A methionine on a loop of the target, a CENP-V/GFA domain-containing protein, lies where the first and third helices of a 64-residue minibinder both come to rest. Beside it runs a patch of nonpolar strand residues, bordered by charged side chains. All structures and binding effects described here are computed, and none has been measured.

Target sequence: MRYRCEAAPKLTVHCYCTDCRKLSGTGHSTHTVFDEDAFVLTGEVTEYVKTADSGRTINRRFCPVCGSPVFHTRTAMEGLVVIRTSTLDTPEAVKPTRAIYVSRAVSWDTVDTSLQCFEEMTPQAPQG

Starting binder: GLSPDDAQYYRLGFDVARMAGYMSPFMDRLERKVRRGLRFTPAEEARFLAIIDLPFAELMHDNQ

This is the structural model for those sequences.
Amino acid sequence: MRYRCEAAPKLTVHCYCTDCRKLSGTGHSTHTVFDEDAFVLTGEVTEYVKTADSGRTINRRFCPVCGSPVFHTRTAMEGLVVIRTSTLDTPEAVKPTRAIYVSRAVSWDTVDTSLQCFEEMTPQAPQG
Amino acid sequence: GLSPDDAQYYRLGFDVARMAGYMSPFMDRLERKVRRGLRFTPAEEARFLAIIDLPFAELMHDNQ
């Protein structure tokens, strides 16, 4: 499987949630969001579909040759694709700007505090 | 003014809010402020972040 992104990324973040930690094989995952229209996929993928109680789904795609997680889509967010930034051919071309779920970070995977950090997805910004 | 990193994040926030049906006159006003490079007030930012929280969580992962 190969993919190409033909437009600028919409956001790159580090996510420390439990699911991202387990799926990445380290203490966090790095995600880059693209418009789906900019994402061109060739070849076969292995899929894992999880359906929430709401009936909404996440469709995780893996490389069928090496088993690496590559990207996911969600039925609730049609038009966006979330890729694992580590699978980019030129990962230096993107820059993470935020870290989310940092409250779940494990001690041996140090959070880059120069980024804007969120304890969870719920806003942790000071109230005015 | 509004930093490029904040602008990038807020623009995706409006996209996911729109997809989720959470746009409103309040959100429309904030989107116009971002297009003009203007910062949110602390109250505006807190309310904006609360609105986009669920759409962002749904985009990234289902967390327990």

That methionine is target M77, met by binder V16, M19 and L59. Further along, binder Q8, Y9, L12 and F56 gather around target L11, while binder D6 and D15 form salt bridges with target R98 and K10, respectively. Each trial edits the incumbent, the best design so far, which is initially the starting binder.

## Trial 1: Q8D, Y9D, D53Q

Together, Q8D, Y9D and D53Q are predicted to impair binding severely. In the incumbent, Q8 and Y9 on helix 1 cover target K10, L11 and R98, while D53 on helix 3 hydrogen-bonds to target T122. The variant cannot be placed reliably, so its contacts are unknown. Adjacent carboxylates would plausibly make a poor cover for a leucine, but no edit can be singled out.

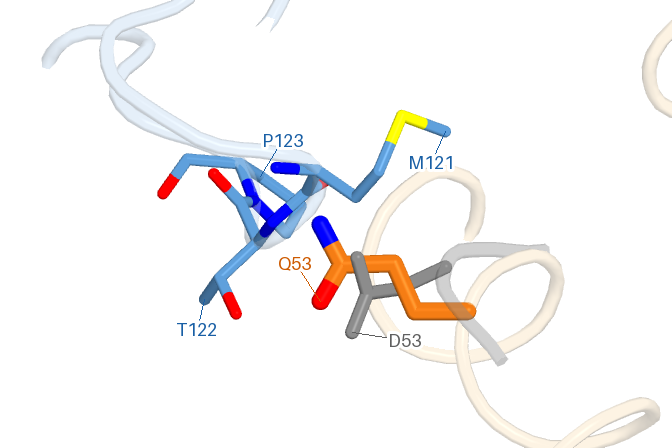
D53Q near target M121, T122 and P123, with the variant laid onto the earlier pose, the old side chain gray, the new one orange and target residues blue. Dashes in these pictures mark polar contacts in a single prediction; a bond that most other predictions lack is treated as absent in the text.

## Trial 2: Q8D, D15L

The pair Q8D and D15L is predicted to be strongly deleterious. Leucine cannot keep the salt bridge from binder D15 to target K10, and aspartate shortens the side chain lying along target K10 and L11. No dependable pose emerges. Moving the acid to position 8 apparently fails to replace the original arrangement, and the starting binder remains the incumbent.

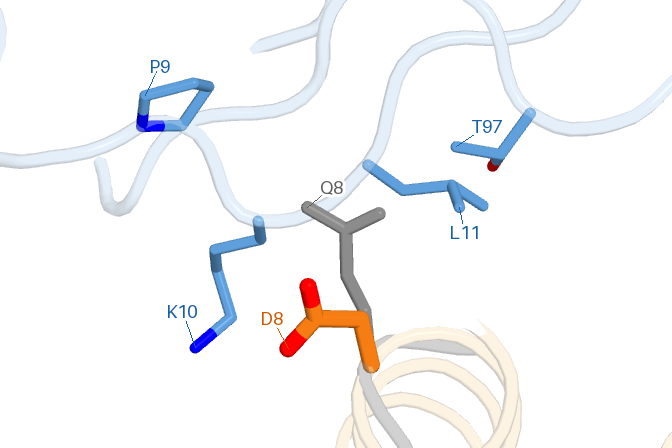
Q8D beside target P9, K10, L11 and T97, with the variant superimposed on the earlier pose.

## Trial 3: M19R, E58I

M19R with E58I is predicted to improve binding. On helix 1, R19 keeps the methionine's contacts with target M77 and L80, adds G79, and hydrogen-bonds to the backbone of E78. Arginine suits such a loop, offering an aliphatic stem for packing and a polar tip for an exposed carbonyl.

On helix 3, I58 gives up the salt bridge to target R56 but still leans on that residue, keeps the backbone hydrogen bond to target R74, and now reaches M77. Elsewhere, binder Q64 gains a backbone hydrogen bond to target S54, and binder M60 loses touch with target V13. Better enclosure of the M77 loop may explain the gain, though the credit cannot be divided. Both edits are carried forward.

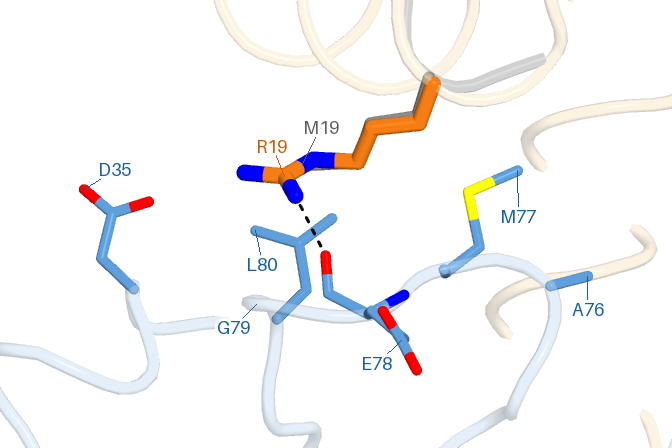
M19R with target D35 and the stretch from A76 to L80.

## Trial 4: R19G, Y22I, D53S

Combining R19G, Y22I and D53S is predicted to impair binding greatly. Glycine removes the side chain lying against the target's M77 loop and may also loosen helix 1. Serine may be too short to reproduce the hydrogen bonds from binder D53 to target T122. Binder Y22, in a loop, has no consistent target contact to lose. Without a trustworthy pose, these explanations remain conjecture.

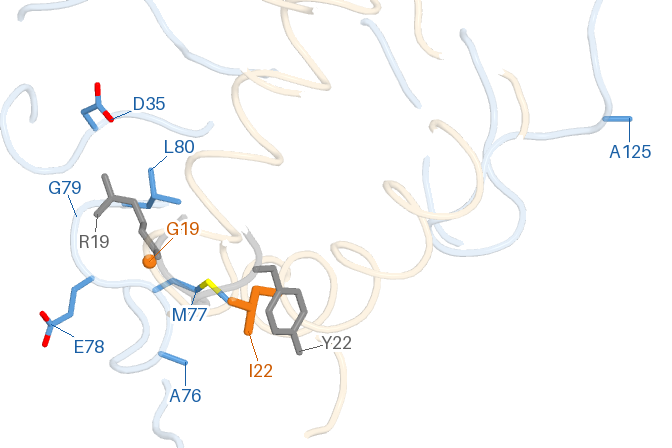
R19G and Y22I, shown with target D35, M77, E78 and L80.

## Trial 5: L59Y

On its own, L59Y is predicted to be highly deleterious. Binder L59, near the end of helix 3, nestles among target V33, M77, L80 and V82 and makes a backbone hydrogen bond to target H72. The tyrosine variant has no reliable placement. Its rigid ring and hydroxyl are probably more than this nonpolar pocket can accommodate.

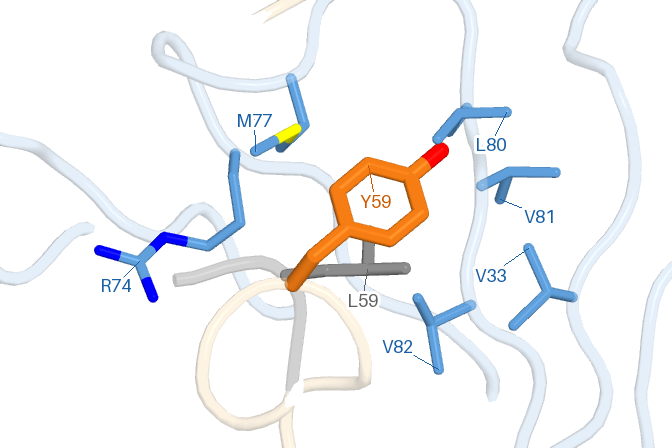
L59Y among target V33, M77, L80 and V82, with the variant overlaid on the earlier pose.

## Trial 6: L59M

L59M is predicted to impair binding sharply. Methionine is nonpolar and close to leucine in volume, yet the complex no longer settles into a credible arrangement. The pocket between target V33 and M77 therefore seems to read shape as well as hydrophobicity: a flexible, unbranched chain may not fill it as leucine's forked end does.

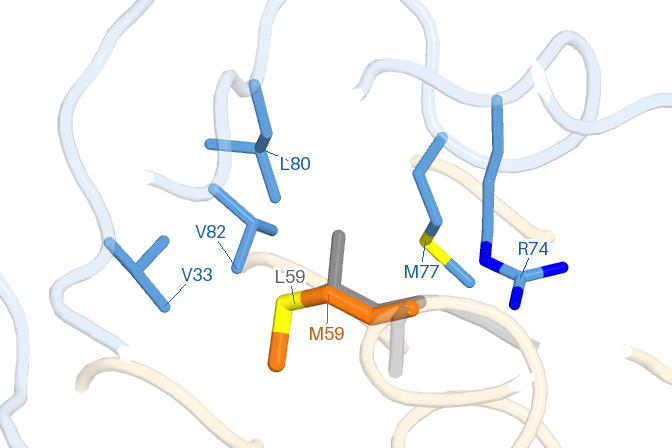
L59M with target V33, R74, M77, L80 and V82.

## Trial 7: V16E, L49A, Q64M

The set V16E, L49A and Q64M is predicted to be very deleterious. Glutamate puts a charge where binder V16 touches target M77, and alanine trims the side chain resting on target T122. Binder Q64, at the chain's end, uses backbone hydrogen bonds to target S54, R56 and R74, which methionine could in principle retain. The charge is a reasonable suspect, but the pose is uncertain and the edits are not separated.

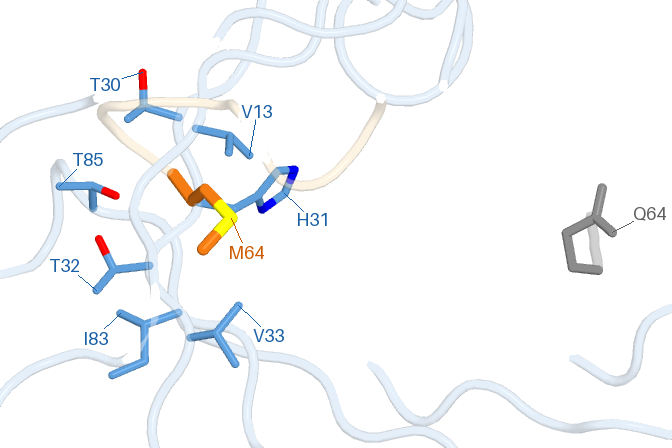
Q64M with target V13, H31, V33 and I83, after laying the variant onto the earlier pose.

## Trial 8: L49S, I51Y, I58D

Applied together on helix 3, L49S, I51Y and I58D are predicted to impair binding badly. Short polar groups replace binder L49, against target T122, and binder I58, against target R56 and M77. Binder I51 makes no lasting contact with the target. Aspartate might pair with target R56, but there is no convincing pose to show it. Lost nonpolar packing and a less stable helix could both contribute.

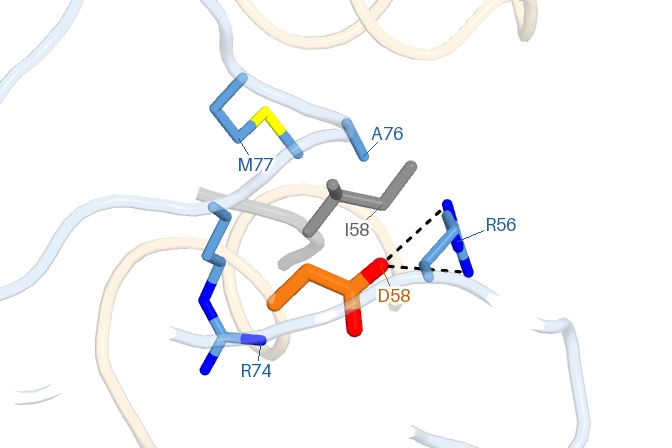
I58D beside target R56, R74, A76 and M77.

## Trial 9: Y9F

The single edit Y9F is predicted to be beneficial. Without its hydroxyl, the ring still lies against target L11 and R98 but no longer reaches F118. Next door, binder Q8 gains a hydrogen bond to the backbone of target P9. Helix 1 may seat a little differently, although the contacts do not clearly explain the improvement. F9 joins R19 and I58 in the incumbent.

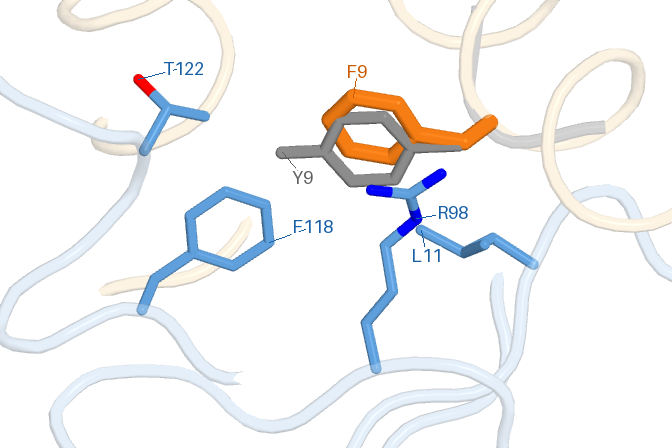
Y9F with target L11, R98, F118 and T122.

## Trial 10: L49N, M60S, N63Y

L49N, M60S and N63Y are jointly predicted to be severely deleterious. In the incumbent, L49 rests on target T122 and P123, M60 meets target H31, and N63 only grazes target D19 and K50. The variant's position on the target is unresolved. Exchanging hydrophobic side chains on helix 3 for small polar ones plausibly costs packing, though the tyrosine cannot be excluded as a cause.

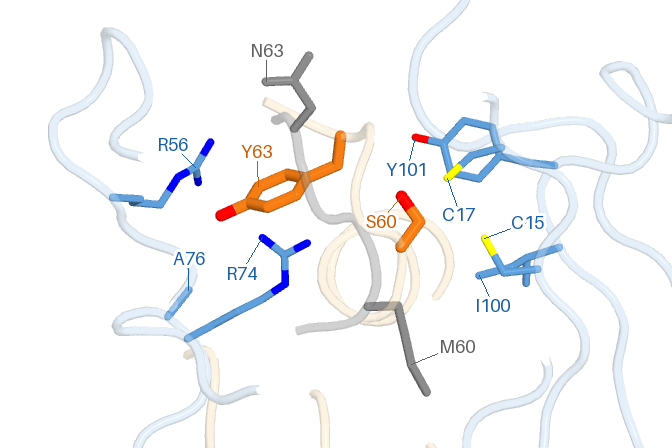
M60S and N63Y, drawn with target C17, R56, R74 and Y101.

## Trial 11: L49F, Q64K

L49F plus Q64K is predicted to be neutral. Binder F49 keeps target P123 and trades T122 for F118, while K64 makes backbone hydrogen bonds to target S54 and R56, which the glutamine merely brushed. Binder F9 also picks up target F118, and binder R19 loses target G79. Position 49 evidently has room for a ring, but the rearranged contacts bring no clear net gain, and neither edit is kept.

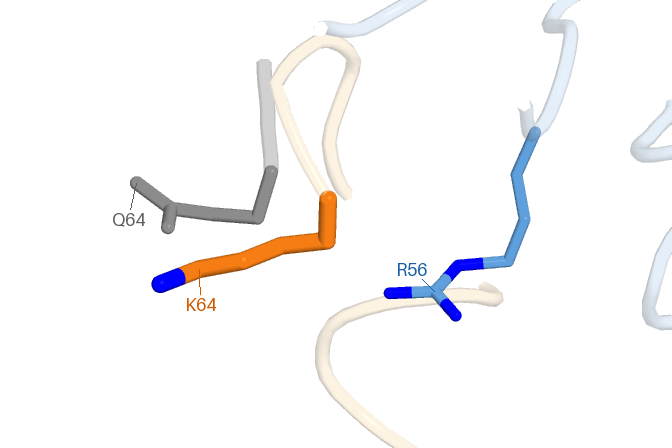
Q64K next to target R56.

## Trial 12: D53N, A57I, M60W

Introducing D53N, A57I and M60W is predicted to impair binding heavily. In this incumbent, D53 only skims target M121, T122 and Q124, while A57 sits against target M121 and M60 against target H31. A β-branched isoleucine and a bulky indole on the same face of helix 3 could hold it off the surface, but no reliable pose is available to confirm this.

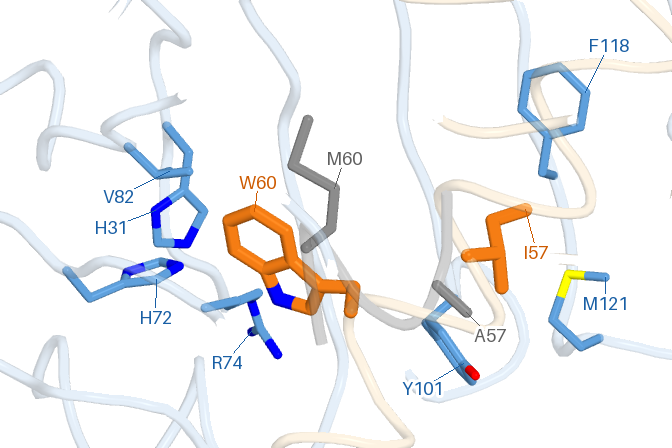
M60W and A57I amid target H31, H72, V82, Y101 and M121.

## Trial 13: D53N, L59I, N63L

The combination of D53N, L59I and N63L is predicted to be strongly deleterious. Here the modelled complex can be inspected. Binder I59 retains target M77 and L80 and makes backbone hydrogen bonds to H72 and now R74, but loses V33 and V82. Binder N53 touches target M121, L63 has only glancing contact with target A52 and R74, and binder Q8 slips off target L11.

Moving the branch closer to the backbone appears to leave the valine side of the pocket unfilled. That agrees with the tyrosine and methionine results, although this trial does not isolate L59I.

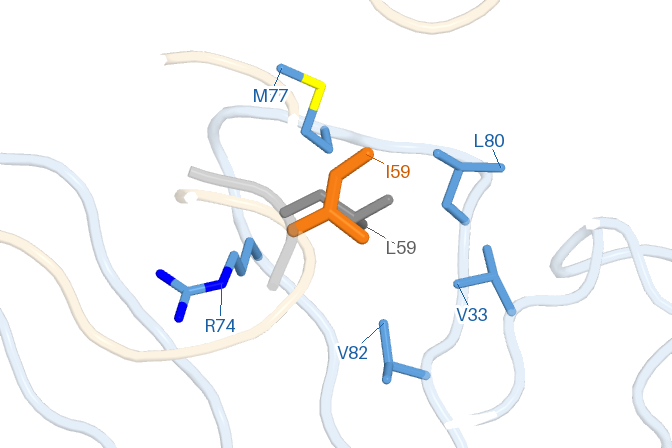
L59I surrounded by target V33, R74, M77, L80 and V82.

## Trial 14: L59R

By itself, L59R is predicted to impair binding drastically. No credible pose results. To take leucine's place, arginine would have to bury a long, charged side chain among target V33, M77, L80 and V82, a likely mismatch in both shape and polarity. The incumbent keeps its leucine.

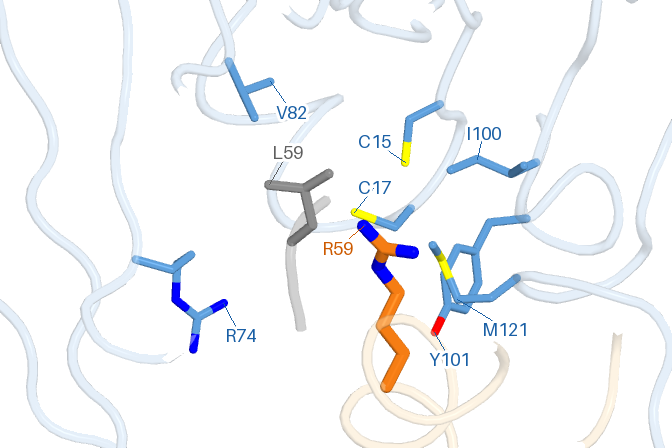
L59R with target C17, R74, V82, I100 and Y101, the variant being superimposed on the earlier pose.

## Trial 15: F9Y, L49Y, A57R

Taken together, F9Y, L49Y and A57R are predicted to improve binding. Binder R57 keeps the alanine's contact with target M121 and extends to a hydrogen bond with Y101 and a salt bridge with E120. Binder Y49 holds target T122 and P123 while adding F118, which the restored Y9 also reaches alongside L11 and R98. Elsewhere, binder D6 gains a hydrogen bond to target Q116, and binder M60 meets target V82.

Because phenylalanine was preferred at position 9 when tested alone, the gain may come from positions 49 and 57, or from the tyrosines working together around target F118. All three edits pass into the incumbent.

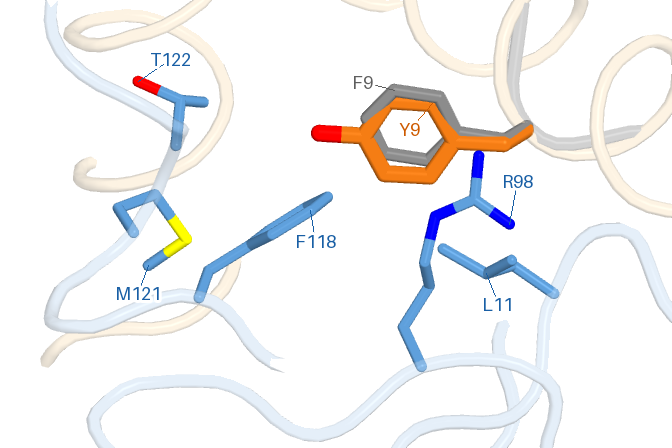
F9Y near target L11, R98, F118, M121 and T122.

## Trial 16: Q8W

Q8W is predicted to be highly deleterious. Binder Q8 lies along target K10 and L11 and hydrogen-bonds to the backbone of P9, whereas the tryptophan variant cannot be positioned with any assurance. This edge of the site may need a slender, neutral hydrogen-bond donor, which would also fit the poor showing of both variants containing Q8D. The edit is dropped.

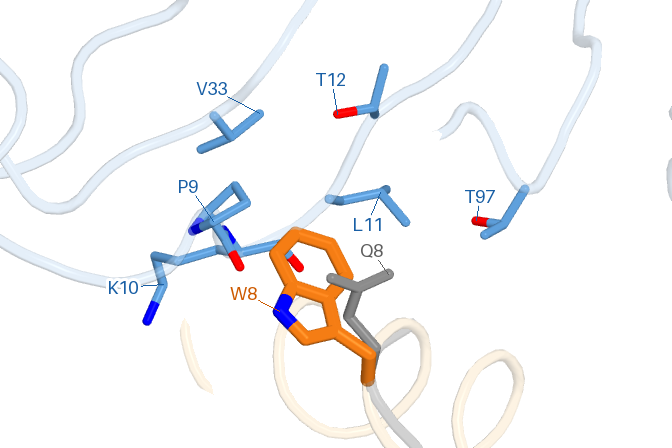
Q8W by target P9, K10, L11 and T97, with the variant overlaid on the earlier pose.

## The resulting design

The best design overall is that of trial 15: GLSPDDAQYYRLGFDVARRAGYMSPFMDRLERKVRRGLRFTPAEEARFYAIIDLPFRILMHDNQ

It differs from the start by M19R, L49Y, A57R and E58I, which together are predicted to improve binding greatly, and its interface is modelled with confidence.

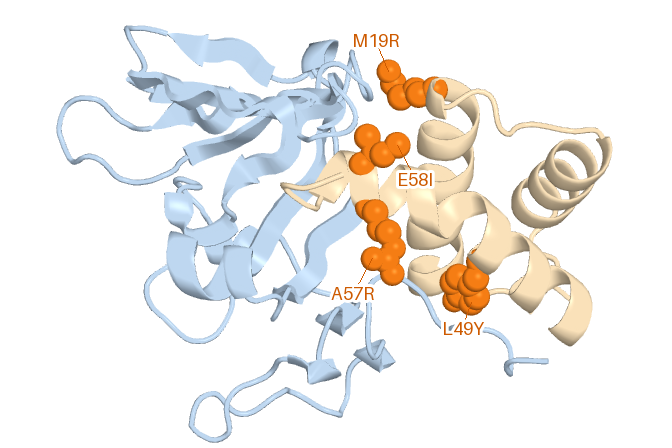
The whole final complex, with the target pale blue, the binder pale orange and the side chains that differ from the start as orange spheres.

## What this target wants

Most clearly, the predictions favor leucine at binder position 59, in the pocket formed by target V33, M77, L80 and V82. On helix 1 they favor glutamine at 8, against target P9 to L11, and an aromatic ring at 9, either phenylalanine or tyrosine. Binder L12, V16, F56 and M60 supply further nonpolar packing, and D6, D15 and D53 provide polar anchors, though none of these was tested alone.

Around that core, the favored designs carry isoleucine at 58 against target M77, tyrosine at 49 against target F118 and P123, and arginines at 19 and 57, which pack against target methionines while reaching polar partners beyond. These preferences all come from combined edits.

The predictions argue against replacing L59, even conservatively, and against tryptophan at 8. More tentatively, they disfavor acids at 8, 9 and 16, aspartate at 58, and small or short polar side chains at 49 and 60.